# Mutational analysis of a nanobody against a gammaproteobacterial DNA-binding protein

The nanobody covers a surface of helices, loops and a short strand on its target, a DNA-binding protein from Gammaproteobacteria. Binding is never measured here: all structures and outcomes come from computational prediction.

Target sequence: MKSVTIEAKTFAEMLGITEGELIFAIKKTGTFKNKTIPQPHEPHKSNNRFLYSDVMRFIESLKDKENR

Starting nanobody: QVQLVESGGGVVQPGRSLRLSCAASGSIDNFTTMGWYRQAPGKQRELVASIMVERGSTNYADSVKGRFTISRDNSKNTMYLQMNSLKPEDTAVYYCYALSLTLRRVGRITVYKYWGQGTQVTVSS

Folding the sequences together gives this model.
Amino acid sequence: MKSVTIEAKTFAEMLGITEGELIFAIKKTGTFKNKTIPQPHEPHKSNNRFLYSDVMRFIESLKDKENR
Amino acid sequence: QVQLVESGGGVVQPGRSLRLSCAASGSIDNFTTMGWYRQAPGKQRELVASIMVERGSTNYADSVKGRFTISRDNSKNTMYLQMNSLKPEDTAVYYCYALSLTLRRVGRITVYKYWGQGTQVTVSS
Repeated sequence: MKSVTIEAKTFAEMLGITEGELIFAIKKTGTFKNKTIPQPHEPHKSNNRFLYSDVMRFIESLKDKENR
Repeated sequence: QVQLVESGGGVVQPGRSLRLSCAASGSIDNFTTMGWYRQAPGKQRELVASIMVERGSTNYADSVKGRFTISRDNSKNTMYLQMNSLKPEDTAVYYCYALSLTLRRVGRITVYKYWGQGTQVTVSS
């Protein structure tokens, strides 16, 4: 079974931000809304693809009003 | 299949408020993200506000934080943008958008993006 992955652009769109904002957050702090952004799935190949399961887990960790 | 229709635009004086609505027709129970973009004359379209449908998490452009509020009415499949303390710089065509992702088969995700036709907001004396 192959892992389901998505592009950084799609990830950013799911977060409601631009791809540039996501890439900047990854490079600058590694966090978005104080939560650690998941690592790309296969960084040695082509950066900017993420496991869908990691993305959904990350999104679930986010809550309205800064995740408290 | 899915249509997004904006309403609520108009001409208002600075400091006043408007509320934009985005009504979706068709099946929309699988939207992941909805939001608003705007395009002012001579500028590129910019993200204004977004909401993650399932989690309710919101994001805003810096230029509108504290003045605009995005919300959603689950019972009516309608998204709103409450725009308070309007400034001339907020003059633009406002577009709603929605993102839907569907897992079709193992290892395949289909991405659908939907756009409204736009509604004009003009802030001037």

Numbering is sequential along each chain and follows no antibody scheme. Each round is compared with the baseline, the best design so far.

## Round 1: T33K and L101M

The predicted affinity conferred by T33K with L101M trails that of the starting baseline. Binder Thr33 in CDR1 hydrogen-bonds to the backbone of target Met14, while Leu101 in CDR3 rests against the same residue. A long, charged lysine may disrupt that bond, but the variant cannot be placed reliably, and either mutation could be responsible.

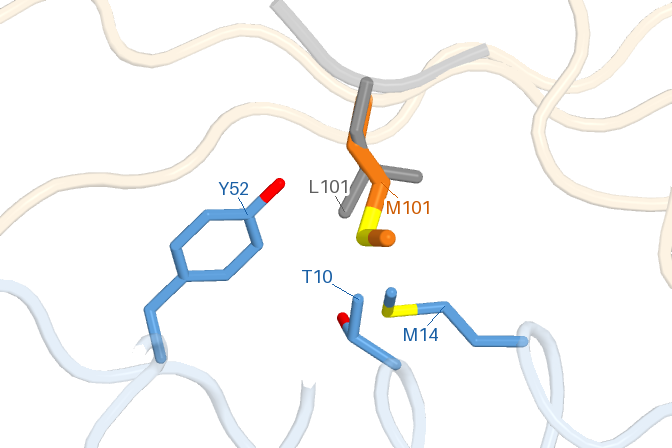
L101M is overlaid on the baseline pose, with the old side chain gray, the new one orange, and target Thr10, Met14 and Tyr52 blue. Here and below, any dashes link polar atoms that lie close in one sampled model; the text counts only contacts that most of the models share.

## Round 2: V106I

Predicted affinity for the V106I variant stays about the same. Val106 in CDR3 only grazes target Lys2, so an extra methyl group probably has little to engage. The variant's pose is uncertain, and the baseline stands.

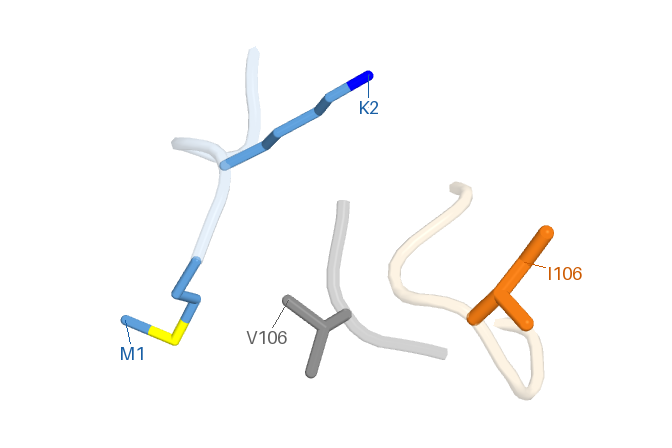
V106I is overlaid on the baseline pose beside target Met1 and Lys2.

## Round 3: L99F

Within the binder, L99F increases predicted affinity for the target. Both leucine and phenylalanine at this CDR3 position lie against target Glu13 and Met14, but the flat ring may cover this stretch of helix more fully. Binder Leu101 and Leu103 also gain contact with target Tyr52, suggesting a better-seated loop. L99F enters the baseline.

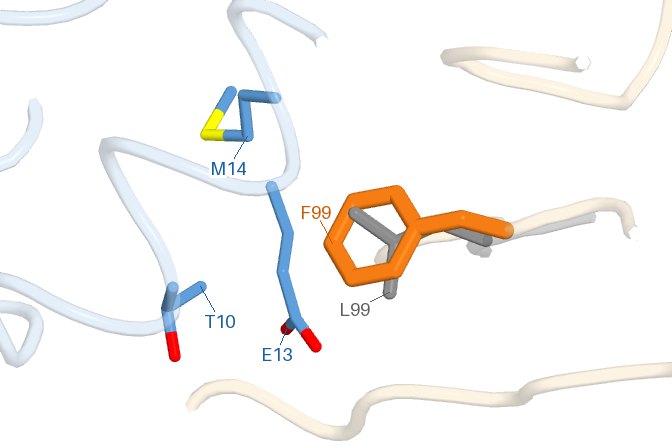
L99F is shown with target Thr10, Glu13 and Met14.

## Round 4: R55V

The R55V variant shows greatly improved binding in the model. Arg55 in CDR2 lies along target Ile59, Glu60 and Lys63, forming a salt bridge to Glu60 and a hydrogen bond to the Ile59 backbone, but its charge sits near the positive Lys63. Valine gives up those polar bonds and nestles against target Leu62 and Lys63. Nonpolar contact and relief of repulsion plausibly outweigh the loss. R55V is carried forward.

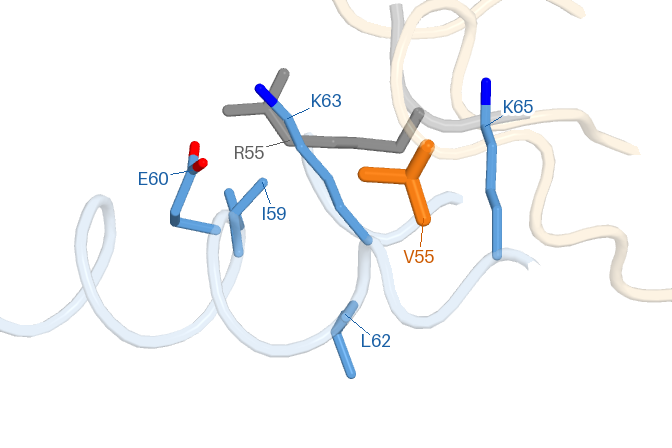
R55V is shown with target Ile59, Glu60, Leu62 and Lys63.

## Round 5: S50N and L103I

Following S50N and L103I, predicted binding is sharply reduced. Ser50 in CDR2 fits against target Gly16 and hydrogen-bonds to its backbone, while Leu103 in CDR3 contacts target Val4 and Tyr52. Asparagine may be too large for so close an approach, although the variant has no dependable pose and this round cannot separate the mutations. Neither is kept.

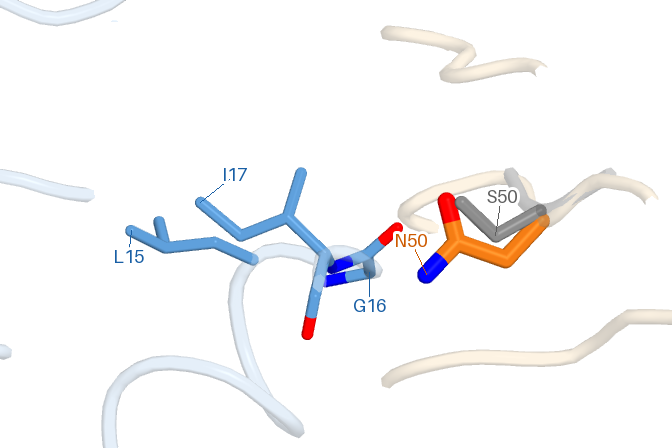
S50N is overlaid on the baseline pose beside target Leu15, Gly16 and Ile17.

## Round 6: S57V and R104D

The computed affinity conferred by S57V with R104D exceeds that of the baseline. Ser57 in CDR2 scarcely reaches target Lys33, whereas valine engages target Phe32, Lys33, Leu62 and Arg68. Position 104 in CDR3 makes no lasting contact as arginine or aspartate. The added nonpolar packing is the likelier cause, though the charge reversal may contribute. Both mutations join the baseline.

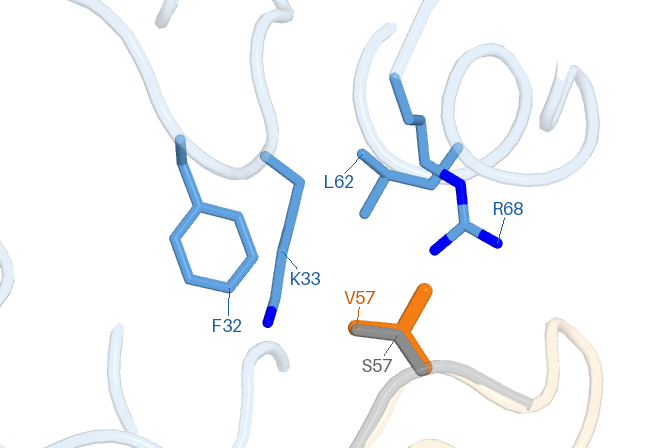
S57V is shown with target Phe32, Lys33, Leu62 and Arg68.

## Round 7: N30D and L103I

Predicted affinity for the variant with N30D and L103I is essentially unchanged. Position 30 in CDR1 has no stable target contact in either form. Binder Ile103 keeps leucine's contact with target Tyr52 but not Val4, and binder Ile109 loses Tyr52. These losses appear tolerable, and the baseline stands.

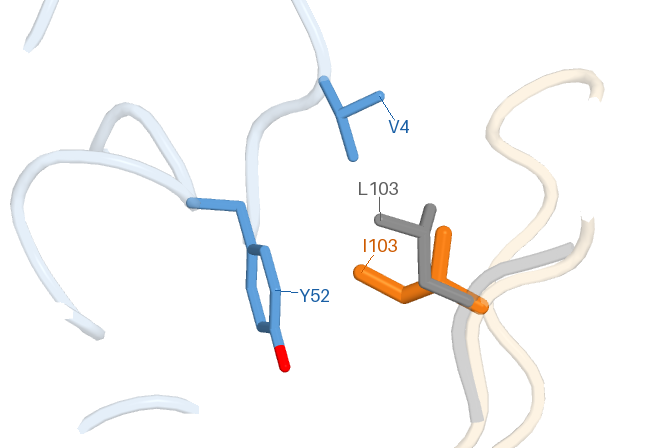
L103I is shown with target Val4 and Tyr52.

## Round 8: L103I

On its own, L103I does not appreciably alter the binder's predicted affinity and is not adopted. The same CDR3 contacts with target Val4 and Tyr52 disappear, so this patch seems to accept either isomer. That points to S50N as the likely cause of the drop in round 5, although the baseline has since changed.

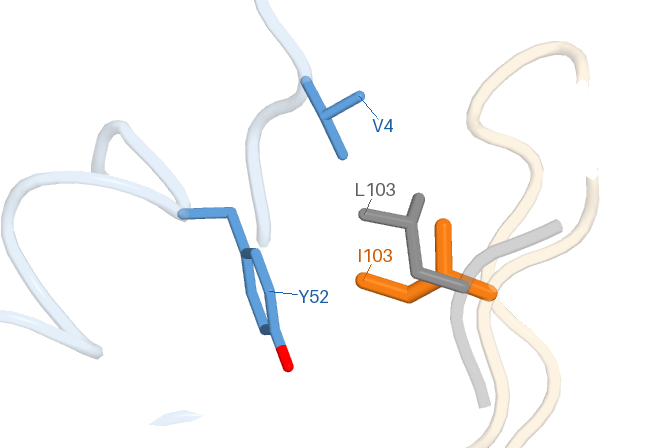
L103I appears beside target Val4 and Tyr52.

## Round 9: F99W and G107F

The variant with F99W and G107F shows reduced binding in the model. In CDR3, Trp99 retains contact with target Glu13 but loses Met14, while Phe107 leans on target Val4, which glycine hardly reaches. The larger indole may fit the helix poorly, or the loop may need glycine's flexibility. Both mutations are discarded.

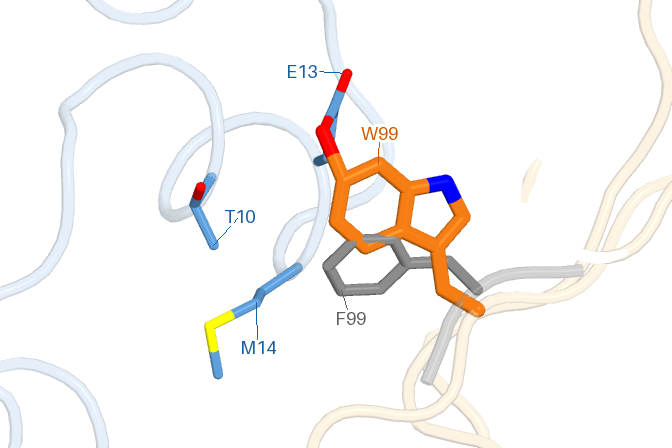
F99W is shown with target Thr10, Glu13 and Met14.

## Round 10: V111I

Following V111I, expected binding is nearly unaltered. Either side chain at this CDR3 position just brushes target Thr10, suggesting a peripheral site. Binder Ile109 again loses target Tyr52 without evident cost. The baseline keeps valine.

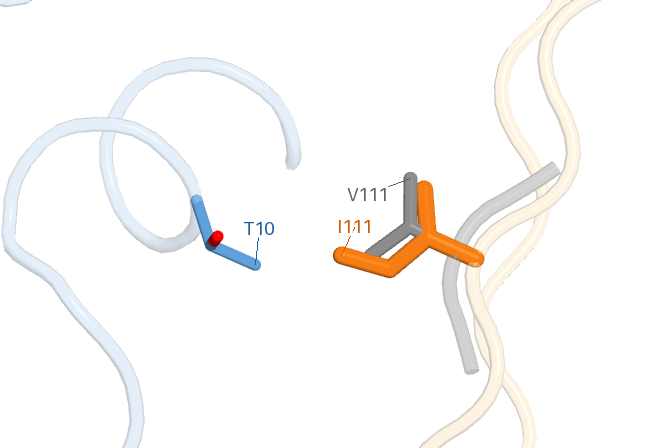
V111I is shown with target Thr10.

## Round 11: F99L and G107R

With F99L and G107R, the nanobody is predicted to bind less readily. In CDR3, Leu99 still contacts target Glu13 and Met14, and Arg107 reaches target Val4. Elsewhere, binder Ser50 loses its hydrogen bond and packing with target Gly16, and binder Thr33 loses its bond to the target Glu13 backbone. New contacts from binder Thr33 to target Met14, and from binder Leu47 and Asn59 to target Gly16, apparently do not compensate. The result agrees with the preference for phenylalanine in round 3, but replacing Gly107 may also matter. Neither mutation is retained.

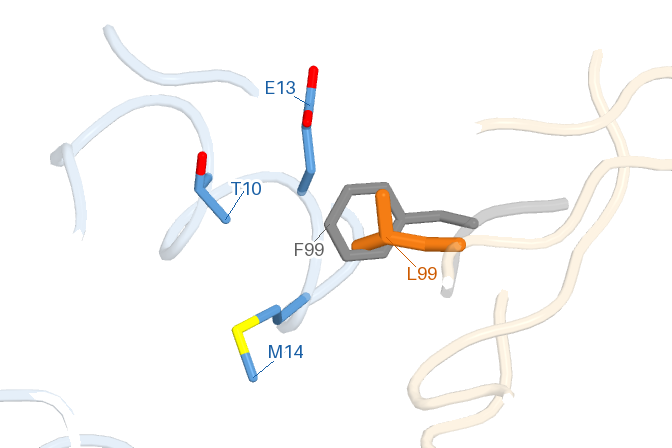
F99L is shown with target Thr10, Glu13 and Met14.

## Round 12: E54S

The predicted affinity conferred by E54S roughly equals that of the baseline. Glu54 in CDR2 forms a salt bridge with target Lys63 but sits near the negative target Glu60. Serine only skims target Ile59 and Lys63, so the lost attraction and lost repulsion may cancel. Glutamate stays.

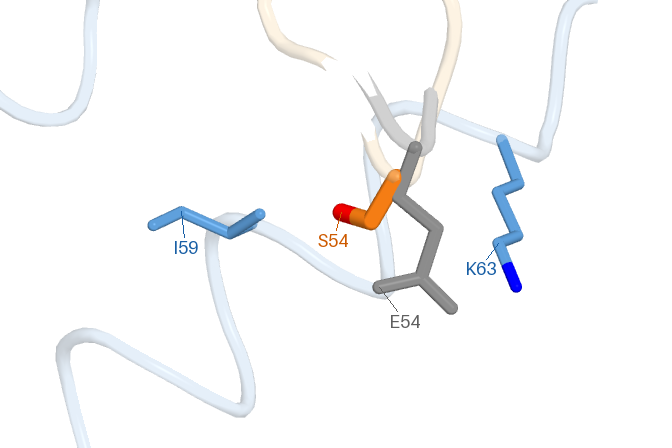
E54S is shown with target Ile59 and Lys63.

## Round 13: M52I

Predicted affinity for the M52I variant stays about level. Met52 in CDR2 spans target Leu15, Ile59 and Leu62, whereas the shorter isoleucine reaches only Leu15. The contacts do not explain why this costs so little. The baseline keeps methionine.

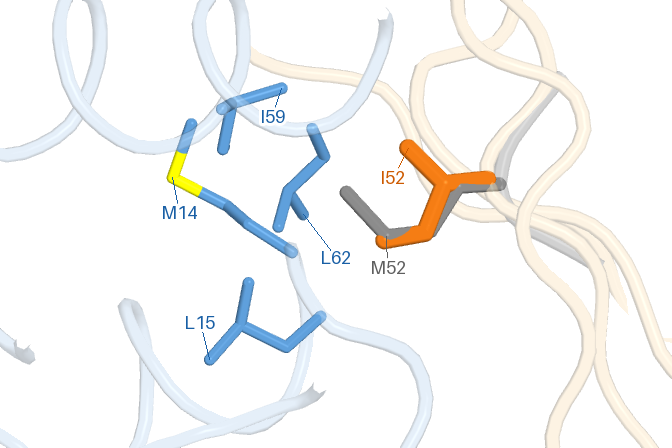
M52I is shown with target Met14, Leu15, Ile59 and Leu62.

## Round 14: T33V

Within the binder, T33V makes little difference to modelled affinity. Thr33 in CDR1 hydrogen-bonds to the backbone of target Glu13 and Met14. Valine, similar in shape but lacking the hydroxyl, instead sits against target Met14 and Gly16, and this packing may offset the lost bonds. Threonine is retained.

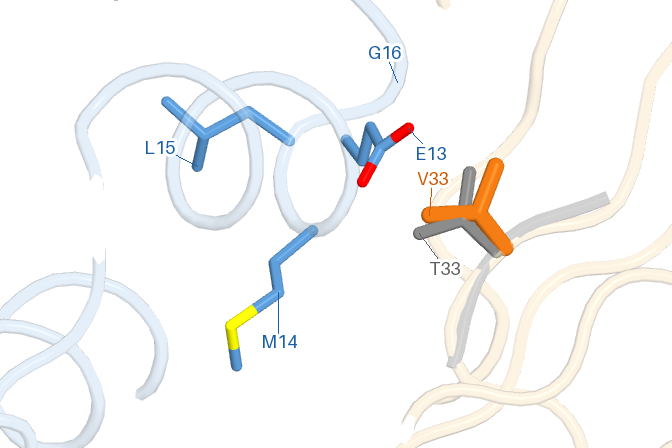
T33V is shown with target Glu13, Met14, Leu15 and Gly16.

## Round 15: M52I and L103I

The variant with M52I and L103I shows largely unchanged binding in the model. As in the single variants, binder position 52 loses target Ile59 and Leu62, position 103 loses target Val4, and binder Ile109 loses target Tyr52. The remaining hydrophobic contacts appear sufficient. The pair is not adopted.

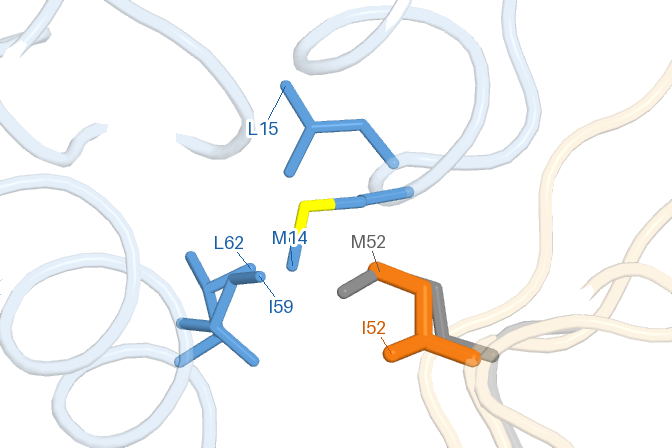
M52I appears beside target Met14, Leu15, Ile59 and Leu62.

## Round 16: V55I

Following V55I, predicted binding is much the same. Val55 in CDR2 contacts target Ile59, Leu62 and Lys63 in the current baseline, and isoleucine keeps the latter two. Either branched, uncharged side chain seems to suit this helix. Valine remains.

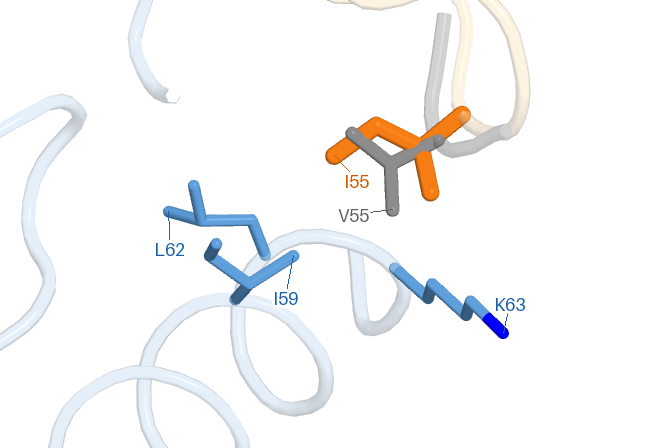
V55I is shown with target Ile59, Leu62 and Lys63.

## Round 17: N59H

With N59H, the nanobody is expected to bind about as before. Asn59 in CDR2 hydrogen-bonds to the target Leu15 backbone and touches target Ile17 and Phe32. Histidine keeps the Ile17 contact and bonds to target Glu21 instead, apparently an even exchange. The baseline is unchanged.

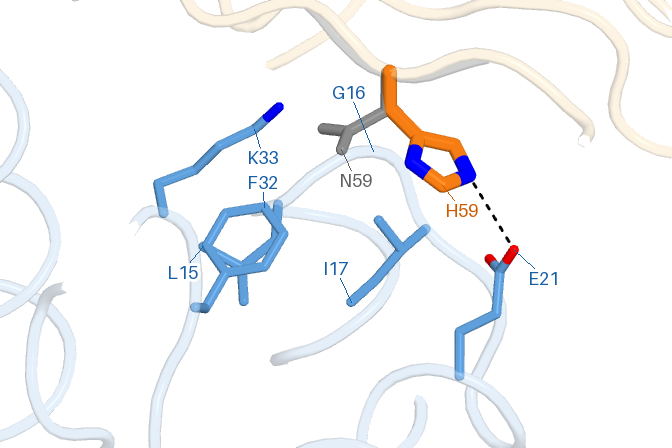
N59H is shown with target Leu15, Ile17, Glu21 and Phe32.

## Final design and interface preferences

The best design is the baseline from round 6, carrying R55V, S57V, L99F and R104D. Its predicted binding is far better than that of the starting nanobody, and its interface is modelled with confidence.

Final sequence: QVQLVESGGGVVQPGRSLRLSCAASGSIDNFTTMGWYRQAPGKQRELVASIMVEVGVTNYADSVKGRFTISRDNSKNTMYLQMNSLKPEDTAVYYCYAFSLTLDRVGRITVYKYWGQGTQVTVSS

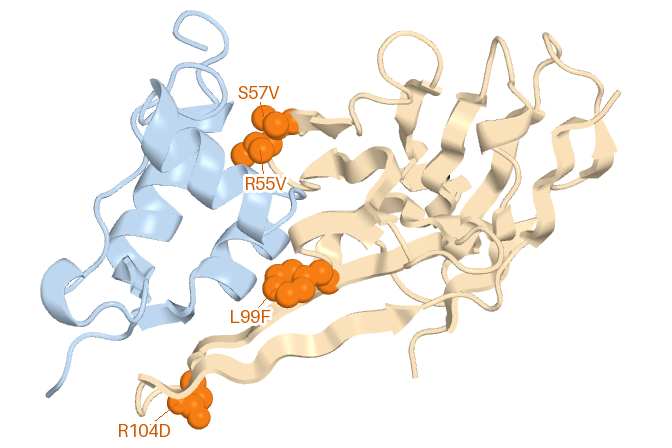
The final complex shows the target in pale blue and the binder in pale orange, with side chains that differ from the start as orange spheres.

The predictions favor compact nonpolar side chains in CDR2: valine or isoleucine at 55 against target Leu62 and Lys63, and probably valine at 57 beside target Phe32, a mutation tested only with R104D. In CDR3 they favor phenylalanine at 99 over target Glu13 and Met14, supported by aliphatic residues at 101, 103 and 109 around target Met14, Val4 and Tyr52.

Small binder residues appear to suit the target backbone from Glu13 to Gly16: serine at 50, and threonine or valine at 33. Binder positions 52, 54, 59, 103, 106 and 111 tolerate the substitutions tried, without predicted gain.

The predictions argue against arginine at binder position 55, despite its salt bridge, and against leucine at 99. Asparagine at 50 is a likely liability. Lysine at 33, methionine at 101, tryptophan at 99 and bulky residues at 107 also warrant caution, although each appears only alongside another mutation.